# A nanobody against phosphoribosyl-dephospho-CoA transferase

The target is phosphoribosyl-dephospho-CoA transferase: MAGRHALVWLRADAPSQALTPGAQPRLQAWFAAGFPAVVARRDGAEQPGQVRLGVPLPPAQGKQRIALCAQVSDIARSVPALALPEVISHAPPQWQAALHALQAQATAIGMQPRVFGSFAFQAVTGLPYVHAASDVDLLWTLDTPTQAHAVVTLLQQWEHVTARRADGELLLPDGNAVNWREYAGDAQQVLVKRNDGCRLLPRTALFPERCAA

The starting nanobody, numbered sequentially along its chain: QVQLVESGGALVQPGGSLRLSCAASGFTGRINTMRWYRQAPGKEREWVAAIQRFVGLTTYEDSVKGRFTISRDDARNTVYLQMNSLKPEDTAVYYCAAYYAEWDGDSGIFLFVTHWGQGTQVTVSS

In silico complex, binder last:
Amino acid sequence: MAGRHALVWLRADAPSQALTPGAQPRLQAWFAAGFPAVVARRDGAEQPGQVRLGVPLPPAQGKQRIALCAQVSDIARSVPALALPEVISHAPPQWQAALHALQAQATAIGMQPRVFGSFAFQAVTGLPYVHAASDVDLLWTLDTPTQAHAVVTLLQQWEHVTARRADGELLLPDGNAVNWREYAGDAQQVLVKRNDGCRLLPRTALFPERCAA
Amino acid sequence: QVQLVESGGALVQPGGSLRLSCAASGFTGRINTMRWYRQAPGKEREWVAAIQRFVGLTTYEDSVKGRFTISRDDARNTVYLQMNSLKPEDTAVYYCAAYYAEWDGDSGIFLFVTHWGQGTQVTVSS
Repeated sequence: MAGRHALVWLRADAPSQALTPGAQPRLQAWFAAGFPAVVARRDGAEQPGQVRLGVPLPPAQGKQRIALCAQVSDIARSVPALALPEVISHAPPQWQAALHALQAQATAIGMQPRVFGSFAFQAVTGLPYVHAASDVDLLWTLDTPTQAHAVVTLLQQWEHVTARRADGELLLPDGNAVNWREYAGDAQQVLVKRNDGCRLLPRTALFPERCAA
Repeated sequence: QVQLVESGGALVQPGGSLRLSCAASGFTGRINTMRWYRQAPGKEREWVAAIQRFVGLTTYEDSVKGRFTISRDDARNTVYLQMNSLKPEDTAVYYCAAYYAEWDGDSGIFLFVTHWGQGTQVTVSS
């Protein structure tokens, strides 16, 4: 099953029903073009075997998003968040130096972040999602507090040097995700996101102990 | 301006194989999906296969699954259709089609644009 931030492609000719009023013709054209949807938060009205999906459209006169439901059996391909090199080759010219620096710095600490959000949709569609004031949404899979601190330090320095903004999450060993800025703060409890919901956890609970062999 | 050039159509005996090519020129990076269609005499044009640009996902019409394979060469902007185990009912003019989207940020609307090639003839006959 596709998780949070995953891109999903439906089978050709799979039925899709827009939940957003008046959006059905645009939704049909979107999928006919071979473009993906993103997994959206469930609201409890989904029938068994359904998944809630969203199609964010490029910026125009405000944010626009088409909501839909689909059958899980109609998903032909699911891809997790994109590798940073895939995103760099499609990003606008004014972002190139900052993104190459990010890739180099991540490699230097042994990490490979993945990209979701507007940068990912621009990479897969070629449509103009990204502008100069955008945030790059990053997903960092990591196992230890030492790695989390290295990522926080990297991102704070990168933002300072490049004057660009990073958003996104640290994905922890048991599937909990926490916003990197919230992790970098000093709150005793942090909001943790999972595929099935959100909750507050104490900061000390973020990295569970490994089982003894 | 966009041009699609198909090639590789021929006369072939039943059970034979052919490889069709479709070279795209005049636009780069904007093609989202490449498709093959075919039109037999007296019939409507029907979809055969498609390949998506980013993930390379391929899809096939049921009657060609297992016999036809669509593939691509991104460096050359070329799409191929490998046709094996050809049958007389595969006789048709085969068309390449490119799909891409135009975005109008002022109105918040996109248009799906289809561009067609001129076709290449495949004849399967003993």

All structures and outcomes here are computed predictions, not measurements.

## Contacts across the three CDRs

Trial 1 applies Val55→Ile + Ala101→Gly + Asp106→Ser to the starting nanobody, our initial working design. Val55 meets target Trp9 and Arg77, Ala101 rests on target Phe35, and Asp106 grazes target Gln61. The predicted effect on binding is to reduce it. The variant cannot be placed reliably, so the cause stays open.

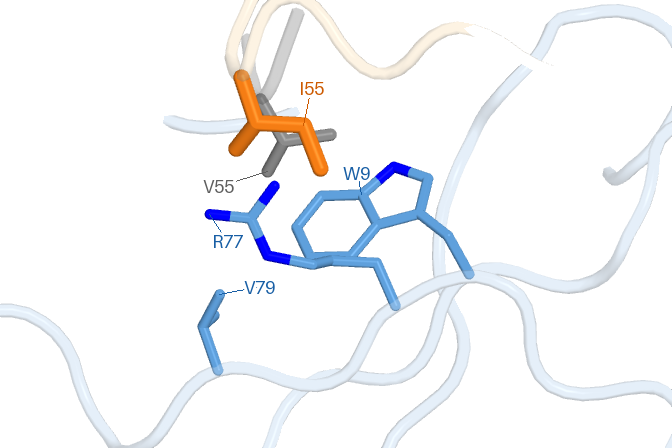
Val55→Ile beside target Trp9, Arg77 and Val79, with the old side chain gray, the new one orange and target residues blue. The close-ups each come from a single predicted structure, whose polar contacts are dashed; the text counts only contacts that most of the models share.

Trial 2 is Arg35→Ser + Phe54→Met + Gly108→Tyr. Arg35 hydrogen-bonds to the target's Ala32 backbone, Phe54 lies against target Trp9, Leu82 and Val124, and Gly108 makes little contact. These mutations severely compromise predicted affinity. No dependable pose emerges, but serine may be too short for the bond, and methionine may cover the hydrophobic patch poorly.

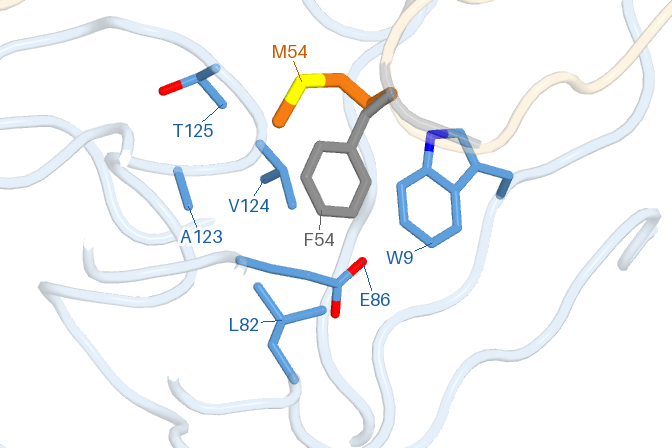
Phe54→Met, laid onto the earlier pose, near target Trp9, Leu82 and Val124.

Trial 3, Gln52→Tyr + Phe54→Leu + Phe112→Tyr, alters that same patch, Gln52's contact with target Gly34, and Phe112's seat on target Ala29, Ala32 and Ala33. It likely disfavors complex formation, and strongly. The geometry is uncertain, though a hydroxyl could be costly against small nonpolar side chains.

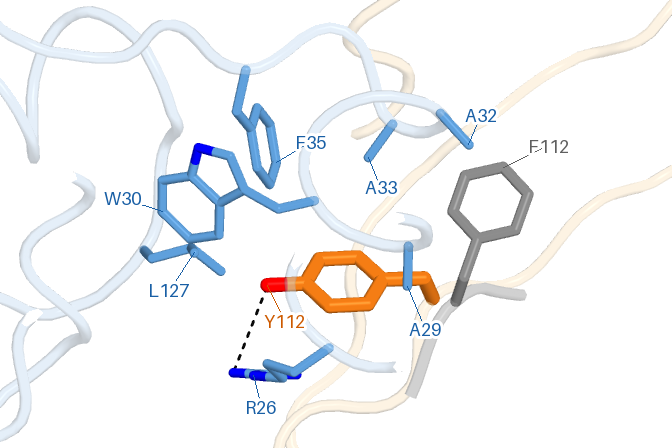
Phe112→Tyr beside target Ala29, Trp30 and Ala33.

## Around target Phe35

Trial 4 is Asn32→Gln + Ala101→Met. Both old residues touch target Phe35, and Asn32 also bonds to the target's Thr125 backbone. Introduce the pair and what you get is a steep decline in modelled binding. No clear pose results; both side chains grow, so crowding is plausible.

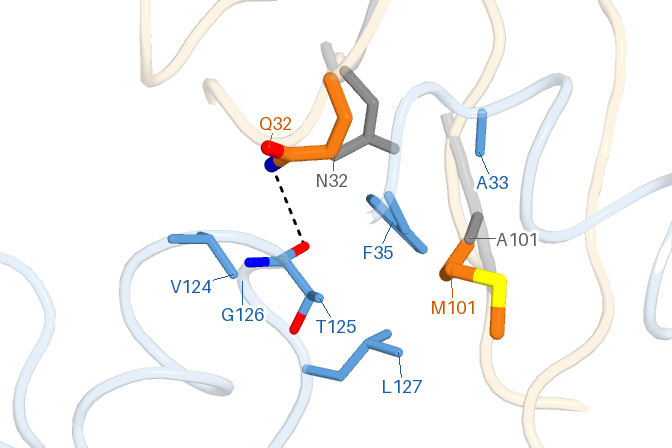
Asn32→Gln + Ala101→Met around target Phe35 and Thr125.

Trial 5, Asn32→Gly + Tyr99→Phe, removes that asparagine side chain and the hydroxyl of Tyr99, which has no lasting target contact. Evaluated computationally, the pair helps binding and joins the working design. Gly32 only skims the target, Phe99 settles on target Ala33, and binder Arg30 gains hydrogen bonds to target His90 and the Ala123 backbone. CDR1 may be seating differently, but neither mutation can be credited alone.

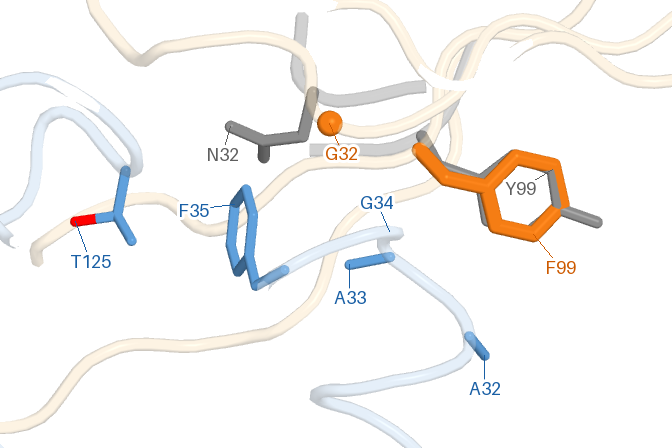
Asn32→Gly + Tyr99→Phe near target Ala33, Phe35 and Thr125.

## CDR3 and the CDR1 arginines

Trial 6 is Gln52→Asp + Ile109→Glu + Phe110→Ile. Gln52 now touches target Trp9 and Gly34, and Ile109 brushes target Gln61. Phe110 spans target Arg26, Trp30, Leu57, Pro58, Gln61 and Leu127. With these changes, the binder is predicted to become neither tighter nor weaker, and they are set aside. Glu109 hydrogen-bonds to target Gln61, perhaps offsetting the reduced contact of Asp52 and Ile110.

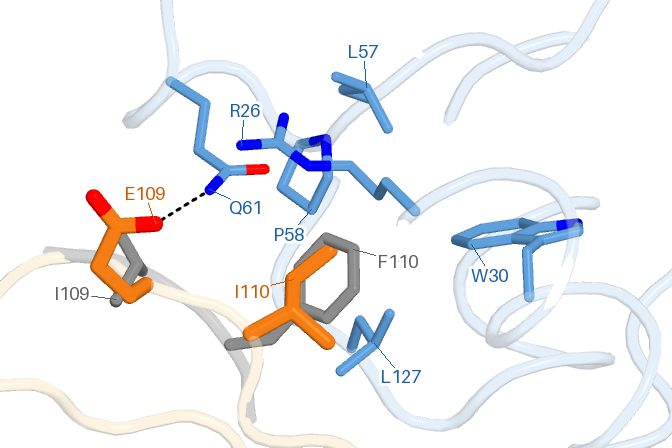
Ile109→Glu + Phe110→Ile near target Arg26, Pro58 and Gln61.

Trial 7, Arg30→Gln + Arg35→Ile, replaces the arginine bonded to target His90 and Ala123 and the one bonded to target Ala32. Its effect, relative to the working design, is to reduce predicted binding. Gln30 keeps the bond to His90 but not to Ala123, and Ile35 has no stable contact. Arginine's long reach to backbone carbonyls probably matters.

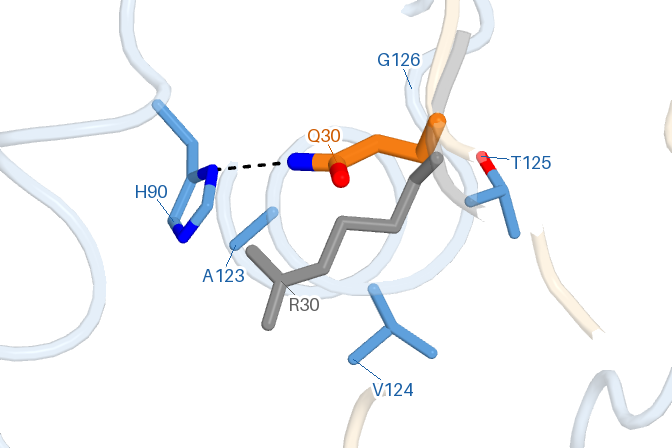
Arg30→Gln beside target His90, Ala123 and Thr125.

Trial 8 is Arg35→Met + Phe112→Met, changing the partner of target Ala32 and the ring now lying on target Ala29, Trp30 and Ala33. The mutations greatly compromise expected affinity. There is no trustworthy pose to inspect, but methionine offers neither hydrogen-bond donors nor a flat face, and either loss could matter.

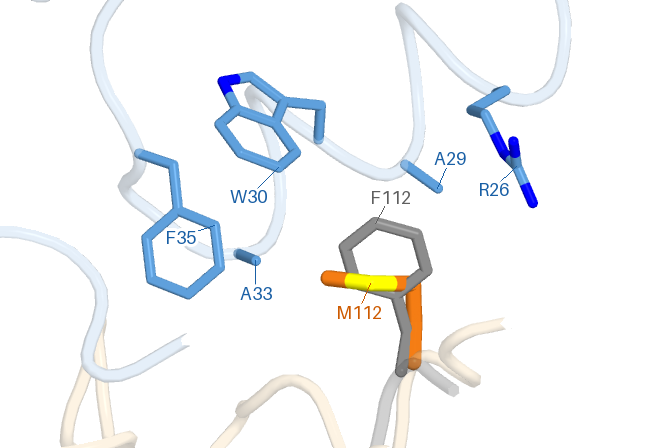
Phe112→Met beside target Ala29, Trp30 and Ala33.

Trial 9 is Arg30→Trp + Leu57→Ala + Ala101→Trp. Arg30 reaches target His90, binder Leu57 covers target Ala76 and Arg77, and Ala101 meets target Phe35 and Leu127. The set likely disfavors complex formation by a wide margin. Placement is unreliable, but bulk at position 101 is again a suspect.

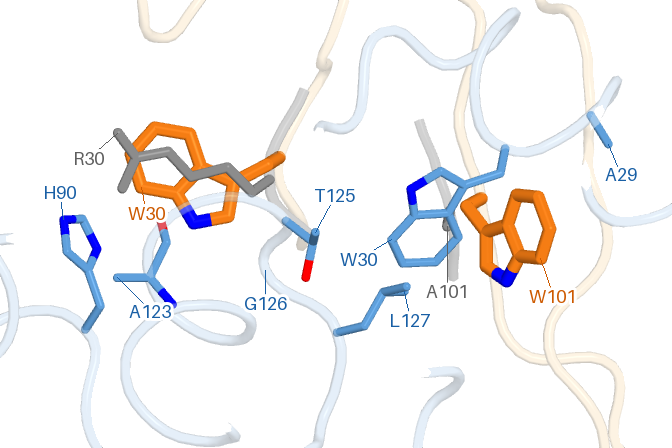
Arg30→Trp + Ala101→Trp with target Trp30, His90 and Leu127.

## Target Trp9 and the helix around Ala33

Trial 10 is Gly32→Ser + Val55→Phe. Gly32 skims target Ala33 through Phe35, while Val55 lies on target Trp9 and Arg77. Introduce both and predicted binding declines sharply. Ser32 bonds to the target's Ala33 backbone and Phe55 adds target Val79 and Leu82, yet binder Thr33 loses its backbone bond and Phe54 leaves target Trp9. The new contacts may come at the expense of better ones.

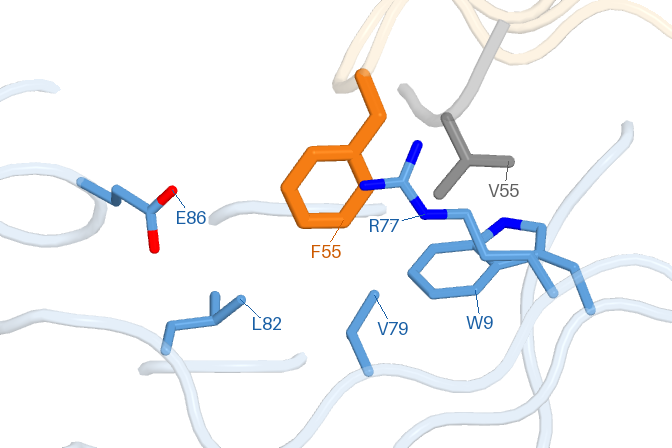
Val55→Phe among target Trp9, Arg77, Val79 and Leu82.

Trial 11, Gly32→Asn + Phe99→Tyr + Phe110→Pro, restores two starting residues near target Ala33 and replaces the ring spanning target Trp30 and Pro58. In the computed evaluation, it hurts binding badly. Pro110 only brushes target Trp30. Asn32 bonds to the target backbone, but Arg30 loses target His90 and Ala123, suggesting that those bonds depend on the trial 5 pair.

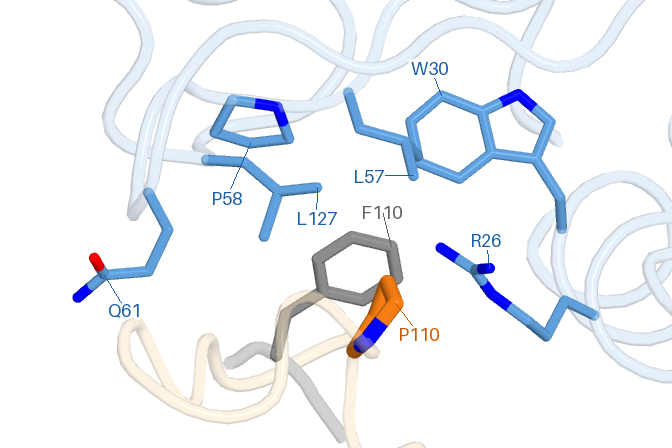
Phe110→Pro near target Trp30, Pro58 and Leu127.

Trial 12 is Thr33→Asp + Phe112→Glu. Thr33 pairs backbone to backbone with target Ala33, and Phe112 rests on the same helix. Once mutated, the nanobody becomes a far weaker binder in the prediction. It has no credible pose; burying carboxylates against a largely nonpolar helix is probably expensive.

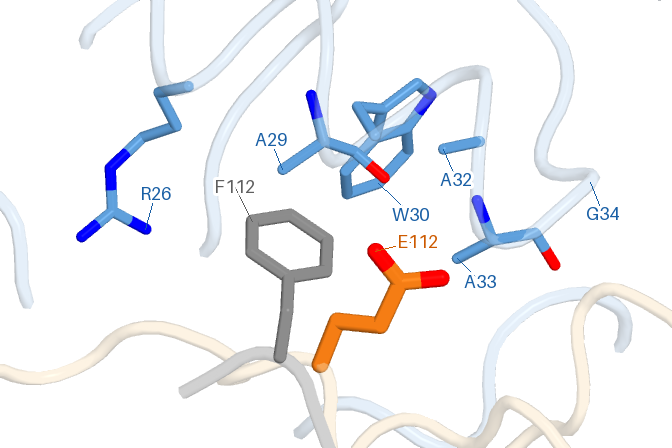
Phe112→Glu, laid onto the earlier pose, near target Ala29, Trp30 and Ala33.

Trial 13 is Thr33→Ala + Phe110→Pro + Val113→Tyr. Thr33 touches target Ala33, Phe110 covers its broad patch, and Val113 has no regular partner. This does essentially nothing to predicted binding, and the working design stands. Binder Ala33 keeps the backbone bond, Pro110 touches target Pro58 and Leu127, and Tyr113 stays unengaged. Proline can thus be tolerated, which points toward the reversions as the trouble in trial 11.

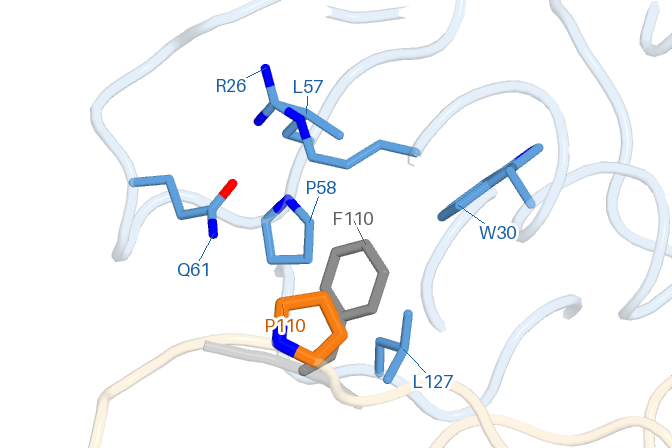
Phe110→Pro beside target Pro58, Gln61 and Leu127.

Trial 14, Val55→Asp + Leu57→Ile, changes the residues covering target Trp9, Ala76 and Arg77. The mutations heavily compromise modelled affinity. The complex is poorly defined, but aspartate may pay more to shed water beside Trp9 than it recovers from Arg77. Isoleucine's branching could also contribute.

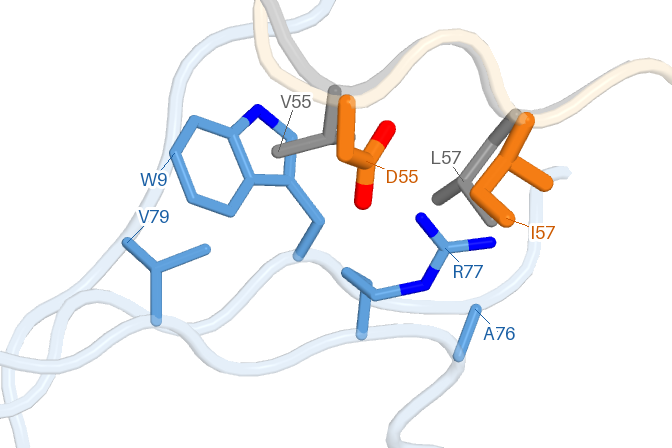
Val55→Asp + Leu57→Ile, laid onto the earlier pose, by target Trp9, Ala76 and Arg77.

## Along CDR3

Trial 15 is Thr33→Ser + Ile109→Glu + Phe110→Ile. Thr33 bonds to target Ala33, Ile109 grazes target Gln61, and Phe110 covers the patch around target Pro58. The set likely favors complex formation and enters the working design. Ser33 keeps the backbone bond, Glu109 forms a salt bridge with target Arg26 and a hydrogen bond to Gln61, and Ile110 holds target Pro58, Gln61 and Leu127. The charge pair plausibly helps. Trial 6 shared both CDR3 mutations, so the difference lies in adding Ser33, keeping Gln52, or both.

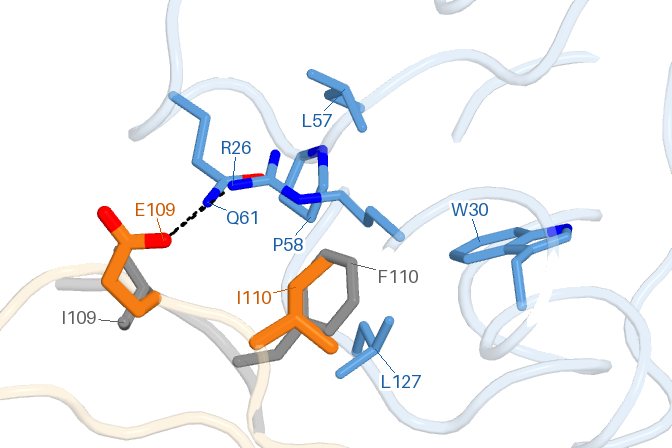
Ile109→Glu + Phe110→Ile with target Arg26, Gln61 and Leu127.

Trial 16 is Phe99→Tyr + Ile110→Tyr + Thr114→Glu. Phe99 now touches target Ala32, Ile110 sits by target Pro58, and Thr114 lacks a consistent contact. Introduce these and you get a large decline in predicted binding. Both tyrosines keep their predecessors' partners, but binder Trp103 loses target Pro58 and Gln61, perhaps displaced by Tyr110. The hydroxyl at position 99, also present in trial 11, is another suspect.

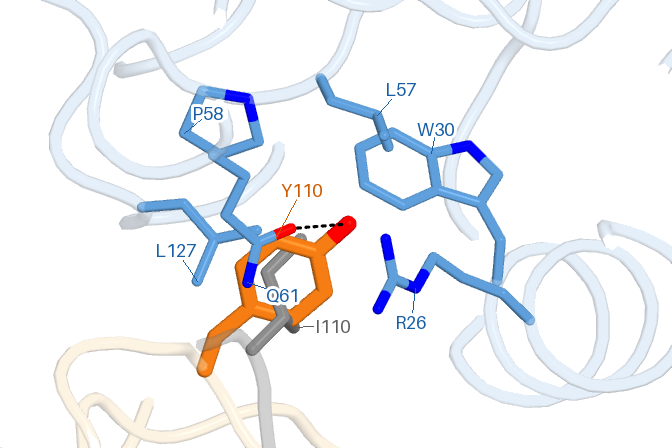
Ile110→Tyr beside target Pro58, Gln61 and Leu127.

Trial 17 is Tyr100→Arg + Val113→Tyr. Tyr100 just reaches target Ala33, and Val113 has no regular partner. Evaluated computationally, the pair helps binding and is kept. Neither new residue gains contacts. Elsewhere, binder Arg35 and Trp47 gain packing on target Ala12, and Trp47 on target Asp13, while some contacts disappear, including Ser33's backbone bond. These shifts do not clearly explain the result.

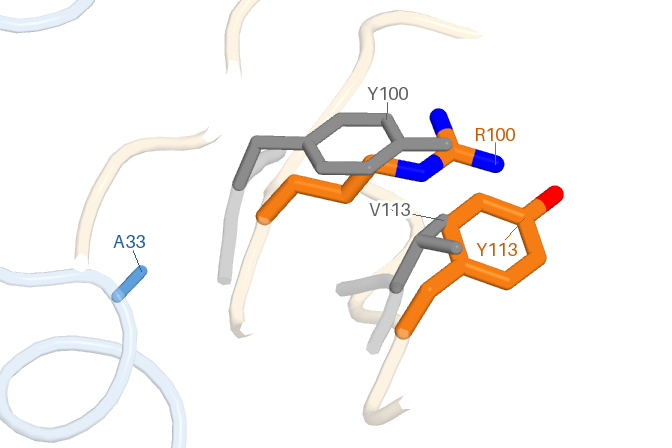
Tyr100→Arg + Val113→Tyr with target Ala33.

## The whole interface

The best design overall carries Asn32→Gly + Thr33→Ser + Tyr99→Phe + Tyr100→Arg + Ile109→Glu + Phe110→Ile + Val113→Tyr. It has a confidently modelled interface and is predicted to bind far better than the start.

Its sequence: QVQLVESGGALVQPGGSLRLSCAASGFTGRIGSMRWYRQAPGKEREWVAAIQRFVGLTTYEDSVKGRFTISRDDARNTVYLQMNSLKPEDTAVYYCAAFRAEWDGDSGEILFYTHWGQGTQVTVSS

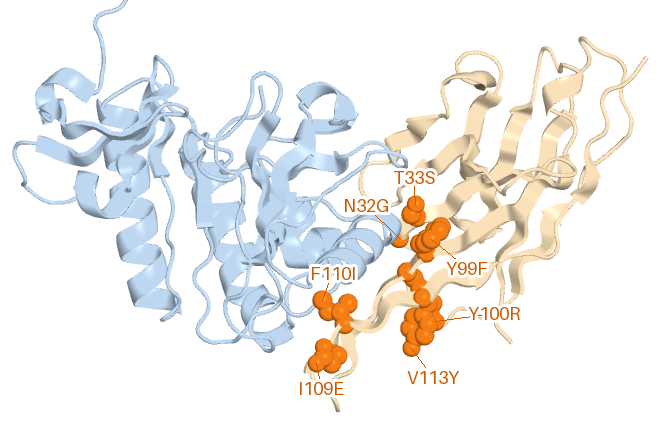
The final complex, with the target pale blue, the binder pale orange and side chains that differ from the start as orange spheres.

The predictions favor nonpolar coverage of three target regions. Binder Phe54, Val55 and Leu57 cover the surface around target Trp9, Arg77 and Leu82. Binder Phe99 and Phe112 lie on the target helix from Ala29 to Ala33. Binder Trp103 and Ile110 meet target Pro58 and Gln61, and position 110 need not be aromatic.

Around these, they favor arginines at binder positions 30 and 35, Gln52 bonding to target Trp9, and Glu109 facing target Arg26, with small residues at binder positions 32, 33 and 101. Arg100 and Tyr113 are favored together, for unclear reasons.

Because every trial combines mutations, the warnings are inferences. The predictions argue against bulk beside target Phe35, acidic residues at binder positions 33, 55 or 112, tyrosine at 99, and replacing binder Arg35, Phe54 or Phe112.